Student: The target is a bacterial DNA recombination and repair protein Rad51-like C-terminal domain-containing protein.

Target sequence: MKALSRWLAPLRPGRAALLWGEPLRPLAAAAAAWGVARGAPVLVVDAANRFDPYLLVREARTRGLDPKEALARTRVARAFTSHQLVRLLKEELARELTPGGLALLLGPVSLFYDEQVPLKERRRLFKEMVDTLALIKTRAPILLLQSLLPNGAVNRHFGRMLTPLVEVTGNFGAEPGKRRAGGYPPAPPRLPAACRRPGA

Starting minibinder: MSEEAKEIGELLVEALKVIESILEKAEDEVEELIKEAKSKKTKKKLKKALKGVQEEIFEVIDMSGEVKIKYGLVKVLDEEDEE

The predicted pose of the binder on its target:
Amino acid sequence: MKALSRWLAPLRPGRAALLWGEPLRPLAAAAAAWGVARGAPVLVVDAANRFDPYLLVREARTRGLDPKEALARTRVARAFTSHQLVRLLKEELARELTPGGLALLLGPVSLFYDEQVPLKERRRLFKEMVDTLALIKTRAPILLLQSLLPNGAVNRHFGRMLTPLVEVTGNFGAEPGKRRAGGYPPAPPRLPAACRRPGA
Amino acid sequence: MSEEAKEIGELLVEALKVIESILEKAEDEVEELIKEAKSKKTKKKLKKALKGVQEEIFEVIDMSGEVKIKYGLVKVLDEEDEE
């Protein structure tokens, strides 16, 4: 987390960053407080139920910020399905984003693993999300924070669809020397996997 | 990353997009065949083929992402990275 401000500092309209790792709740609060400390209104799209206003208050106090002002400058919208997330981005985030603002997306990938939605539809919705974020990015910086996906999650590949959107990606919370190369979770095993070894 | 390496990466990503498009067309055709098939046995075989095509679409997406990182089109930072 100490490196967060260093690589967040170049965020500006036209740039997006994707951070993978744990723990997401403290990082989300630190990122929101970082935005507020720089005078930016912060729009949080919480797709993972990971925004904790108590943690934002603690981060604000640590930075010498008025906690009431930090809360007032931070707006949160929650999405519970992939359809809700895409609608929120297209209809609400674009309209609510103000000059000088920061868009903070929490856990957007996880909603796309709902197998009740057909895979082709989930893939198309994900592409629509990425296209929408690319348009939003021209107006304000975007920070995406995503927990590592569990091994065995079906279609873990969705997270890799974010790579075209971002200029910077990385892992957080990893031990030095054990960090994953590439800022990615590993791809899931392929189906049918009988002739393929894991980890390829 | 050199300017030439980034250009090579961009060209490879563009080639992978062509492959992805071809696979998406195959996905569409197999879906239409599933709708038209009358035999349950044939539909089952086509659904297996569809799953295979969908897996290859994601493989191409994964390859494109890895190429972007390898050729410096996306900067990777670690939490404790030092300059």

Tutor: The structures and outcomes we discuss are all computed predictions, plausible but not confirmed by measurement.

Student: The first trial is I69L, in the binder's second helix, where isoleucine rests against the target's Y184. Does it improve complementarity?

Tutor: No, predicted binding is about the same, so I69 stays. Leucine also meets Y184, suggesting that either isomer serves.

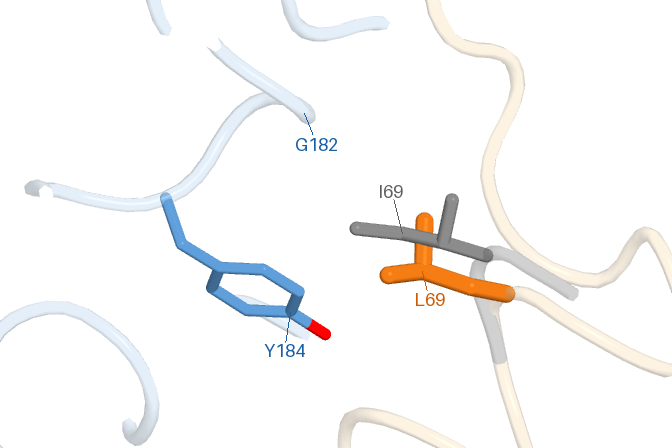
I69L near target G182 and Y184, with the old side chain gray, the new one orange and target residues blue. Only one of the repeated predictions is pictured each time, with dashes for its possible hydrogen bonds; some don't hold up in repeat predictions, and the text doesn't count them.

Student: In the same helix, K68 lies against the target's T163 and P164. How do you rate K68R?

Tutor: Highly beneficial, most likely, and it becomes the running best. Arginine touches the same residues, so the contacts alone don't explain the gain. Its broad, flat guanidinium group may fit that surface better.

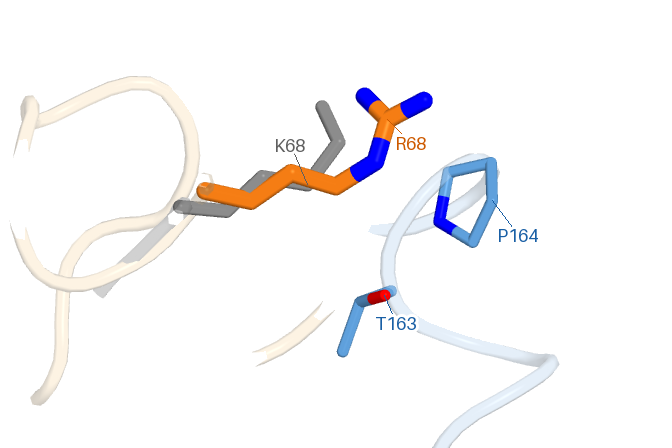
K68R beside target T163 and P164.

Student: Binder loop residue K75 makes backbone hydrogen bonds with the target's E167 and T169. What does K75R do to complex formation?

Tutor: It is predicted to leave it about the same, and K75 stays. The bonds persist, as expected for links between backbones. Binder V74 and E79 lose contact with target T169 and F172, respectively, at no evident cost.

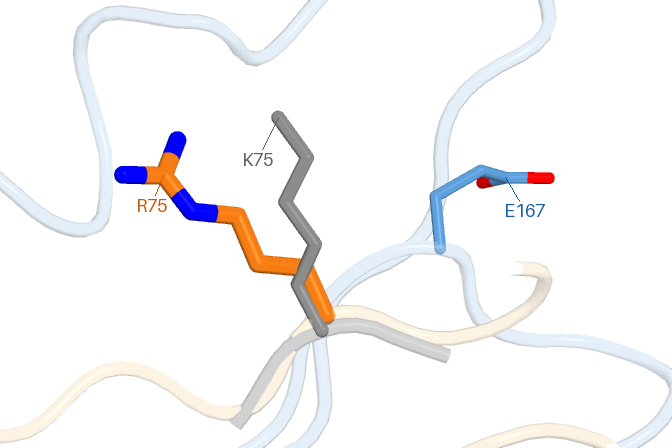
K75R beside target E167.

Student: In the binder's first helix, E24 forms a salt bridge with target K127, while E27 pairs with target R123 and leans on K120. Loop residue E82 grazes target R6. Where does E24R/E27M/E82S land relative to the running best?

Tutor: Far below it in the predictions, so it is dropped. The binder can no longer be placed reliably on the target. Reversing one negative charge and removing another opposite a basic patch is a plausible cause, though no substitution is isolated.

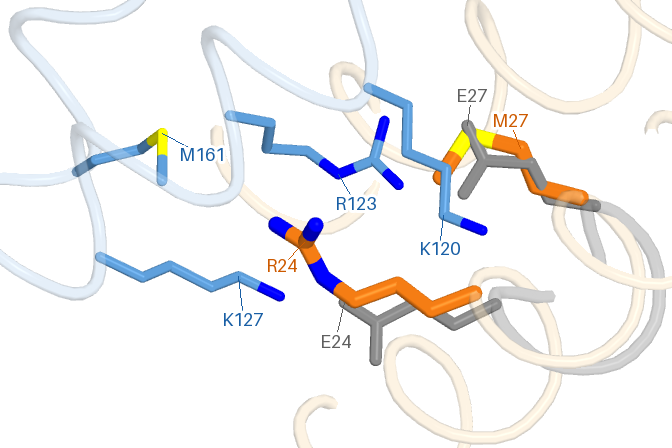
E24R/E27M laid onto the earlier design's pose, near target K120, R123 and K127.

Student: F58, in the binder's second helix, nestles against target L119, H157 and F158. How would F58E change the interaction?

Tutor: It likely wouldn't change it, according to the predictions, and F58 stays. Glutamate keeps only the H157 contact, so the ring's hydrophobic packing seems to matter less than it appears to.

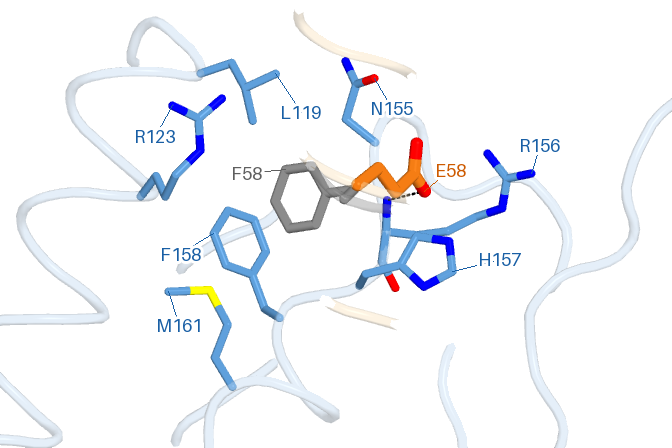
F58E among target L119, H157 and F158.

Student: Binder I61, also in that helix, touches target R160 and M161. In the loop, K75 has its backbone bonds and E80 meets target G177. Does I61D/K75Y/E80Y improve the fit?

Tutor: No, predicted binding worsens greatly, and the variant is discarded. The binder shifts: D61 keeps only M161, and its neighbour D62 stops packing against target H157. Y75 retains the backbone bonds, and Y80 meets target P176. Placing a charge against methionine may be costly, but the tyrosines could share the blame.

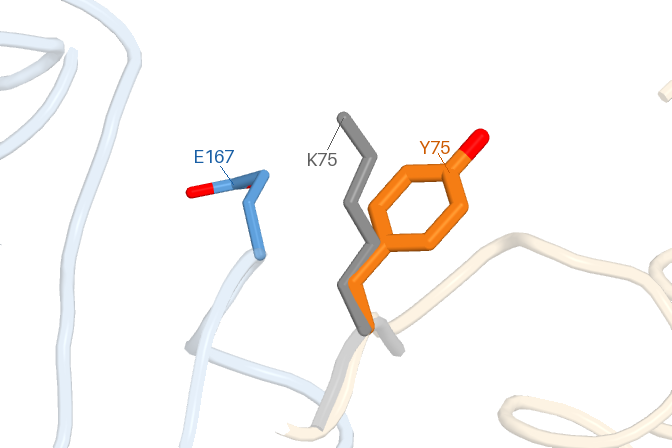
K75Y beside target E167.

Student: The binder's loop residue E79 rests on target F172. How do you rate E79D?

Tutor: Neutral, most likely, so E79 stays. The shorter aspartate has no lasting contact with the target, which suggests that touching F172 contributes little.

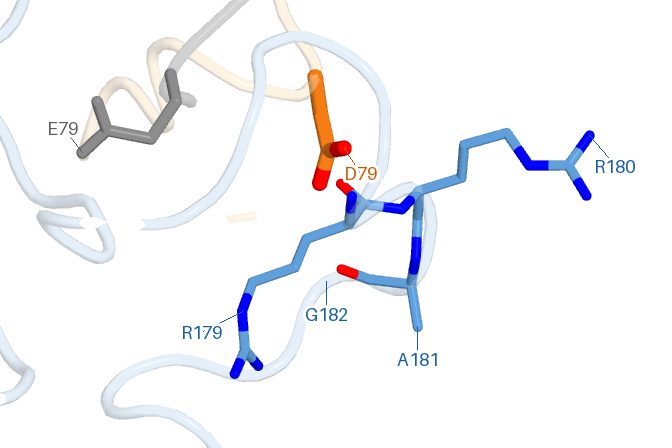
E79D near target R179, R180 and A181, with the old binder laid onto the new pose.

Student: V76, in the same loop, only brushes target T169. What is the prediction for complex formation with V76L?

Tutor: Essentially unaffected, so V76 stays. Leucine settles against T169, the binder shifts, and its V74 gains contact with target V168. The added packing brings no clear benefit, perhaps because the shift offsets it.

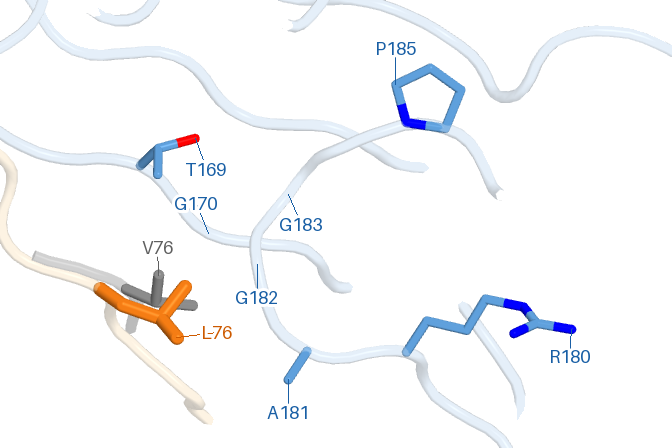
V76L near target T169, G170 and G182.

Student: Where does E80N land, replacing the loop glutamate that touches target G177?

Tutor: On par with the running best, as modelled, and it is not kept. Asparagine just grazes target R6. Neither the charge nor the G177 contact seems important.

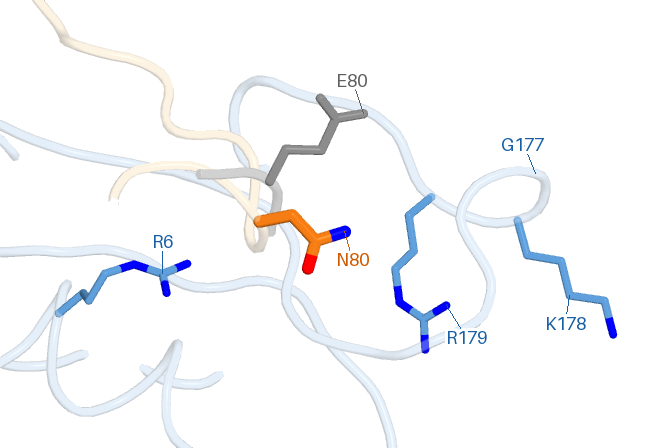
E80N near target R6, G177 and R179.

Student: Binder loop residue D78 has a backbone hydrogen bond to target R6. How would D78E change the interaction?

Tutor: Little change is expected, and D78 stays. Glutamate finds no stable partner, the binder moves, and its V74 leaves target T169. The R6 bond appears dispensable.

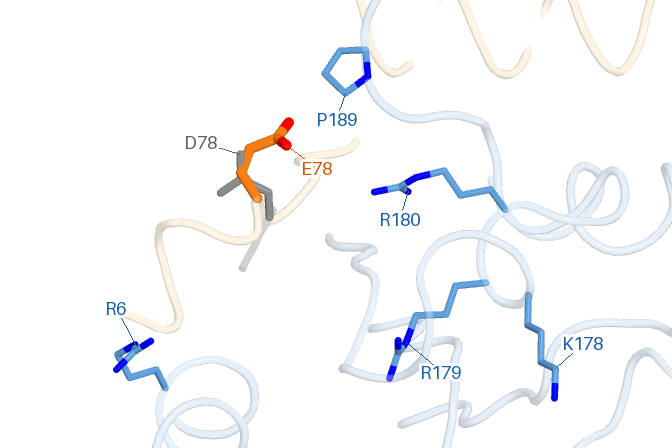
D78E near target R6, R179 and R180.

Student: K51, in the binder's second helix, has no consistent contact with the target. Does K51Y improve complementarity?

Tutor: No, predicted binding is about unchanged, so K51 stays. Tyrosine skims target R197, binder E56 gains a salt bridge with target R190, and binder E82 settles against target R6. These contacts may be too peripheral to help.

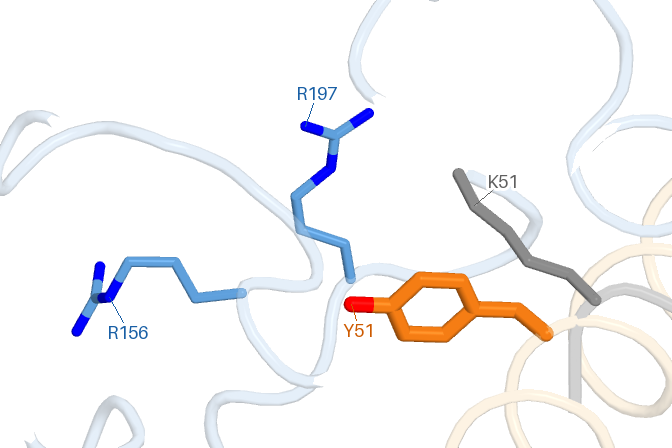
K51Y near target R156 and R197.

Student: Binder R68 lies against target T163 and P164. In the loop, L77 touches target W7 and V168 and bonds to the backbone of T169, while E82 grazes target R6. How do you rate R68A/L77V/E82R?

Tutor: Harmful, most likely, and it is dropped. A68 loses both contacts, V77 keeps W7 and the backbone bond but loses V168, and R82 meets target A3. Binder I69 gains target T163, while binder E31 and I61 stop packing against target K120 and R160, respectively. Given the earlier K68R result, losing that arginine is a reasonable suspect, though the other substitutions may contribute.

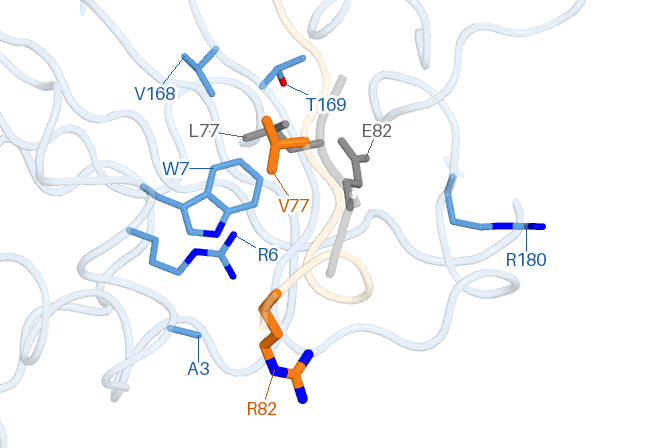
L77V/E82R near target A3, R6, W7 and V168.

Student: E66, in the binder's second helix, barely reaches target R160. L77 has the contacts just described, and E80 touches target G177. What does E66D/L77P/E80D do to complex formation?

Tutor: It is predicted to favour it, and this becomes the running best. D66 forms a salt bridge with R160. P77 keeps W7 and V168 but loses the backbone bond, consistent with proline having no amide hydrogen. D80 has no steady partner. Binder D62 gains target R156 and binder V74 gains target V168, while binder E79 leaves target F172. The salt bridge or a stiffer loop could explain the gain, but this trial cannot separate them.

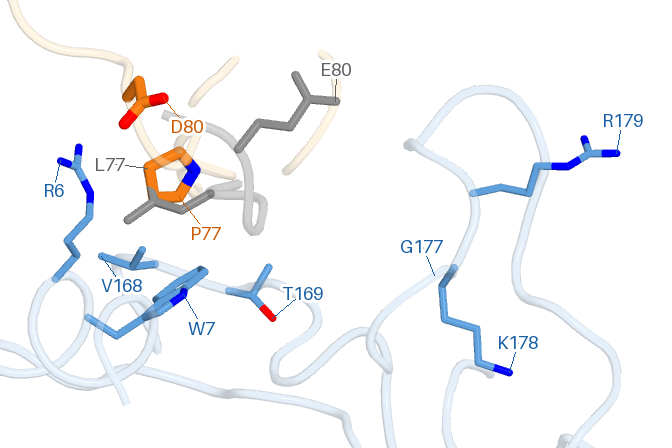
L77P/E80D near target W7, V168, T169 and G177.

Student: Now binder E24 pairs with target K127, D66 pairs with target R160, and P77 sits on target W7 and V168. Where does E24Y/D66W/P77H land?

Tutor: Far below the running best, by prediction, so it is discarded. The binder shifts, with Y24 against target R123 and W66 against target P188 and P189. Both salt bridges disappear, as does the one from binder E20 to K127. H77 keeps proline's contacts and restores the bond to target T169, and among other rearrangements binder D62 trades target R156 for a salt bridge with R160. The lost charge pairs may outweigh those gains, though no single substitution can be blamed.

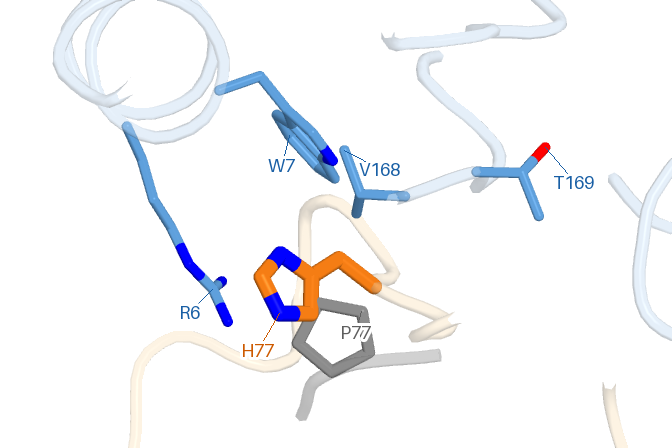
P77H near target W7, V168 and T169, with the old binder laid onto the new pose.

Student: In the running best, loop residue D78 only brushes target R6. How would D78G change the interaction?

Tutor: It is predicted to weaken it, so D78 stays. Glycine makes no lasting contact, and the binder shifts. So faint a lost contact hardly explains this. Since glutamate is tolerated here in an earlier design, added flexibility or the loss of negative charge may be responsible.

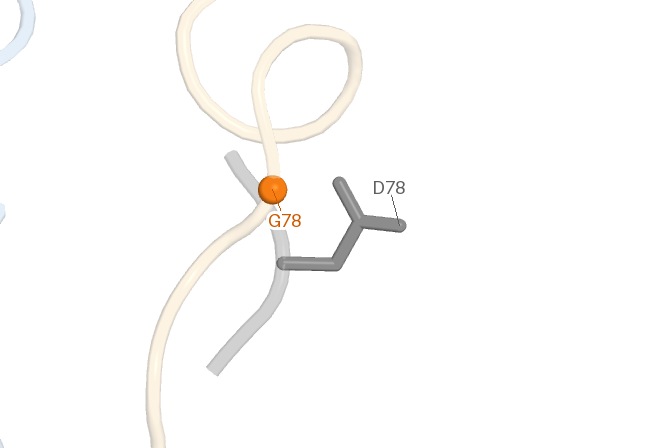
D78G, with no target residue close enough to be drawn.

Student: Which design is best overall?

Tutor: The one carrying E66D/K68R/L77P/E80D. It is predicted to bind far better than the start, with a confidently modelled interface.

Its sequence: MSEEAKEIGELLVEALKVIESILEKAEDEVEELIKEAKSKKTKKKLKKALKGVQEEIFEVIDMSGDVRIKYGLVKVPDEDDEE

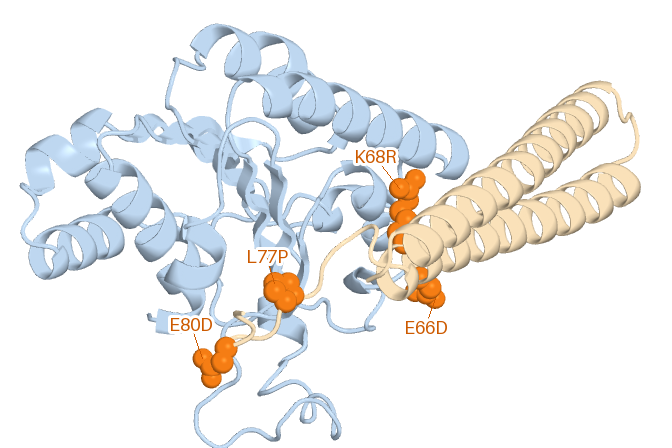
The final complex, with the target pale blue, the binder pale orange and side chains that differ from the start as orange spheres.

Student: What does this target want from a binder?

Tutor: The predictions favour an acidic face on the first helix, with E20, E24, E27, D28 and E31 opposite the target's K120, R123 and K127. On the second helix, they favour arginine at 68 against target T163 and P164, the only gain traced to a single substitution. The best design also has hydrophobic I61 against target M161, and acidic D62 and D66 paired with target R156 and R160, respectively.

In the loop, position 75 bonds through its backbone to target E167 and T169, and accepts lysine or arginine. Nonpolar V74 and P77 cover target V168, with P77 also reaching W7. Positions 51, 58, 69, 76, 79 and 80 tolerate the single substitutions tried without benefiting.

The predictions argue against glycine at 78. With less certainty, because the substitutions come in groups, they also argue against removing acids from the first helix, putting a charge at 61, placing a bulky aromatic at 66 or trimming 68 to alanine.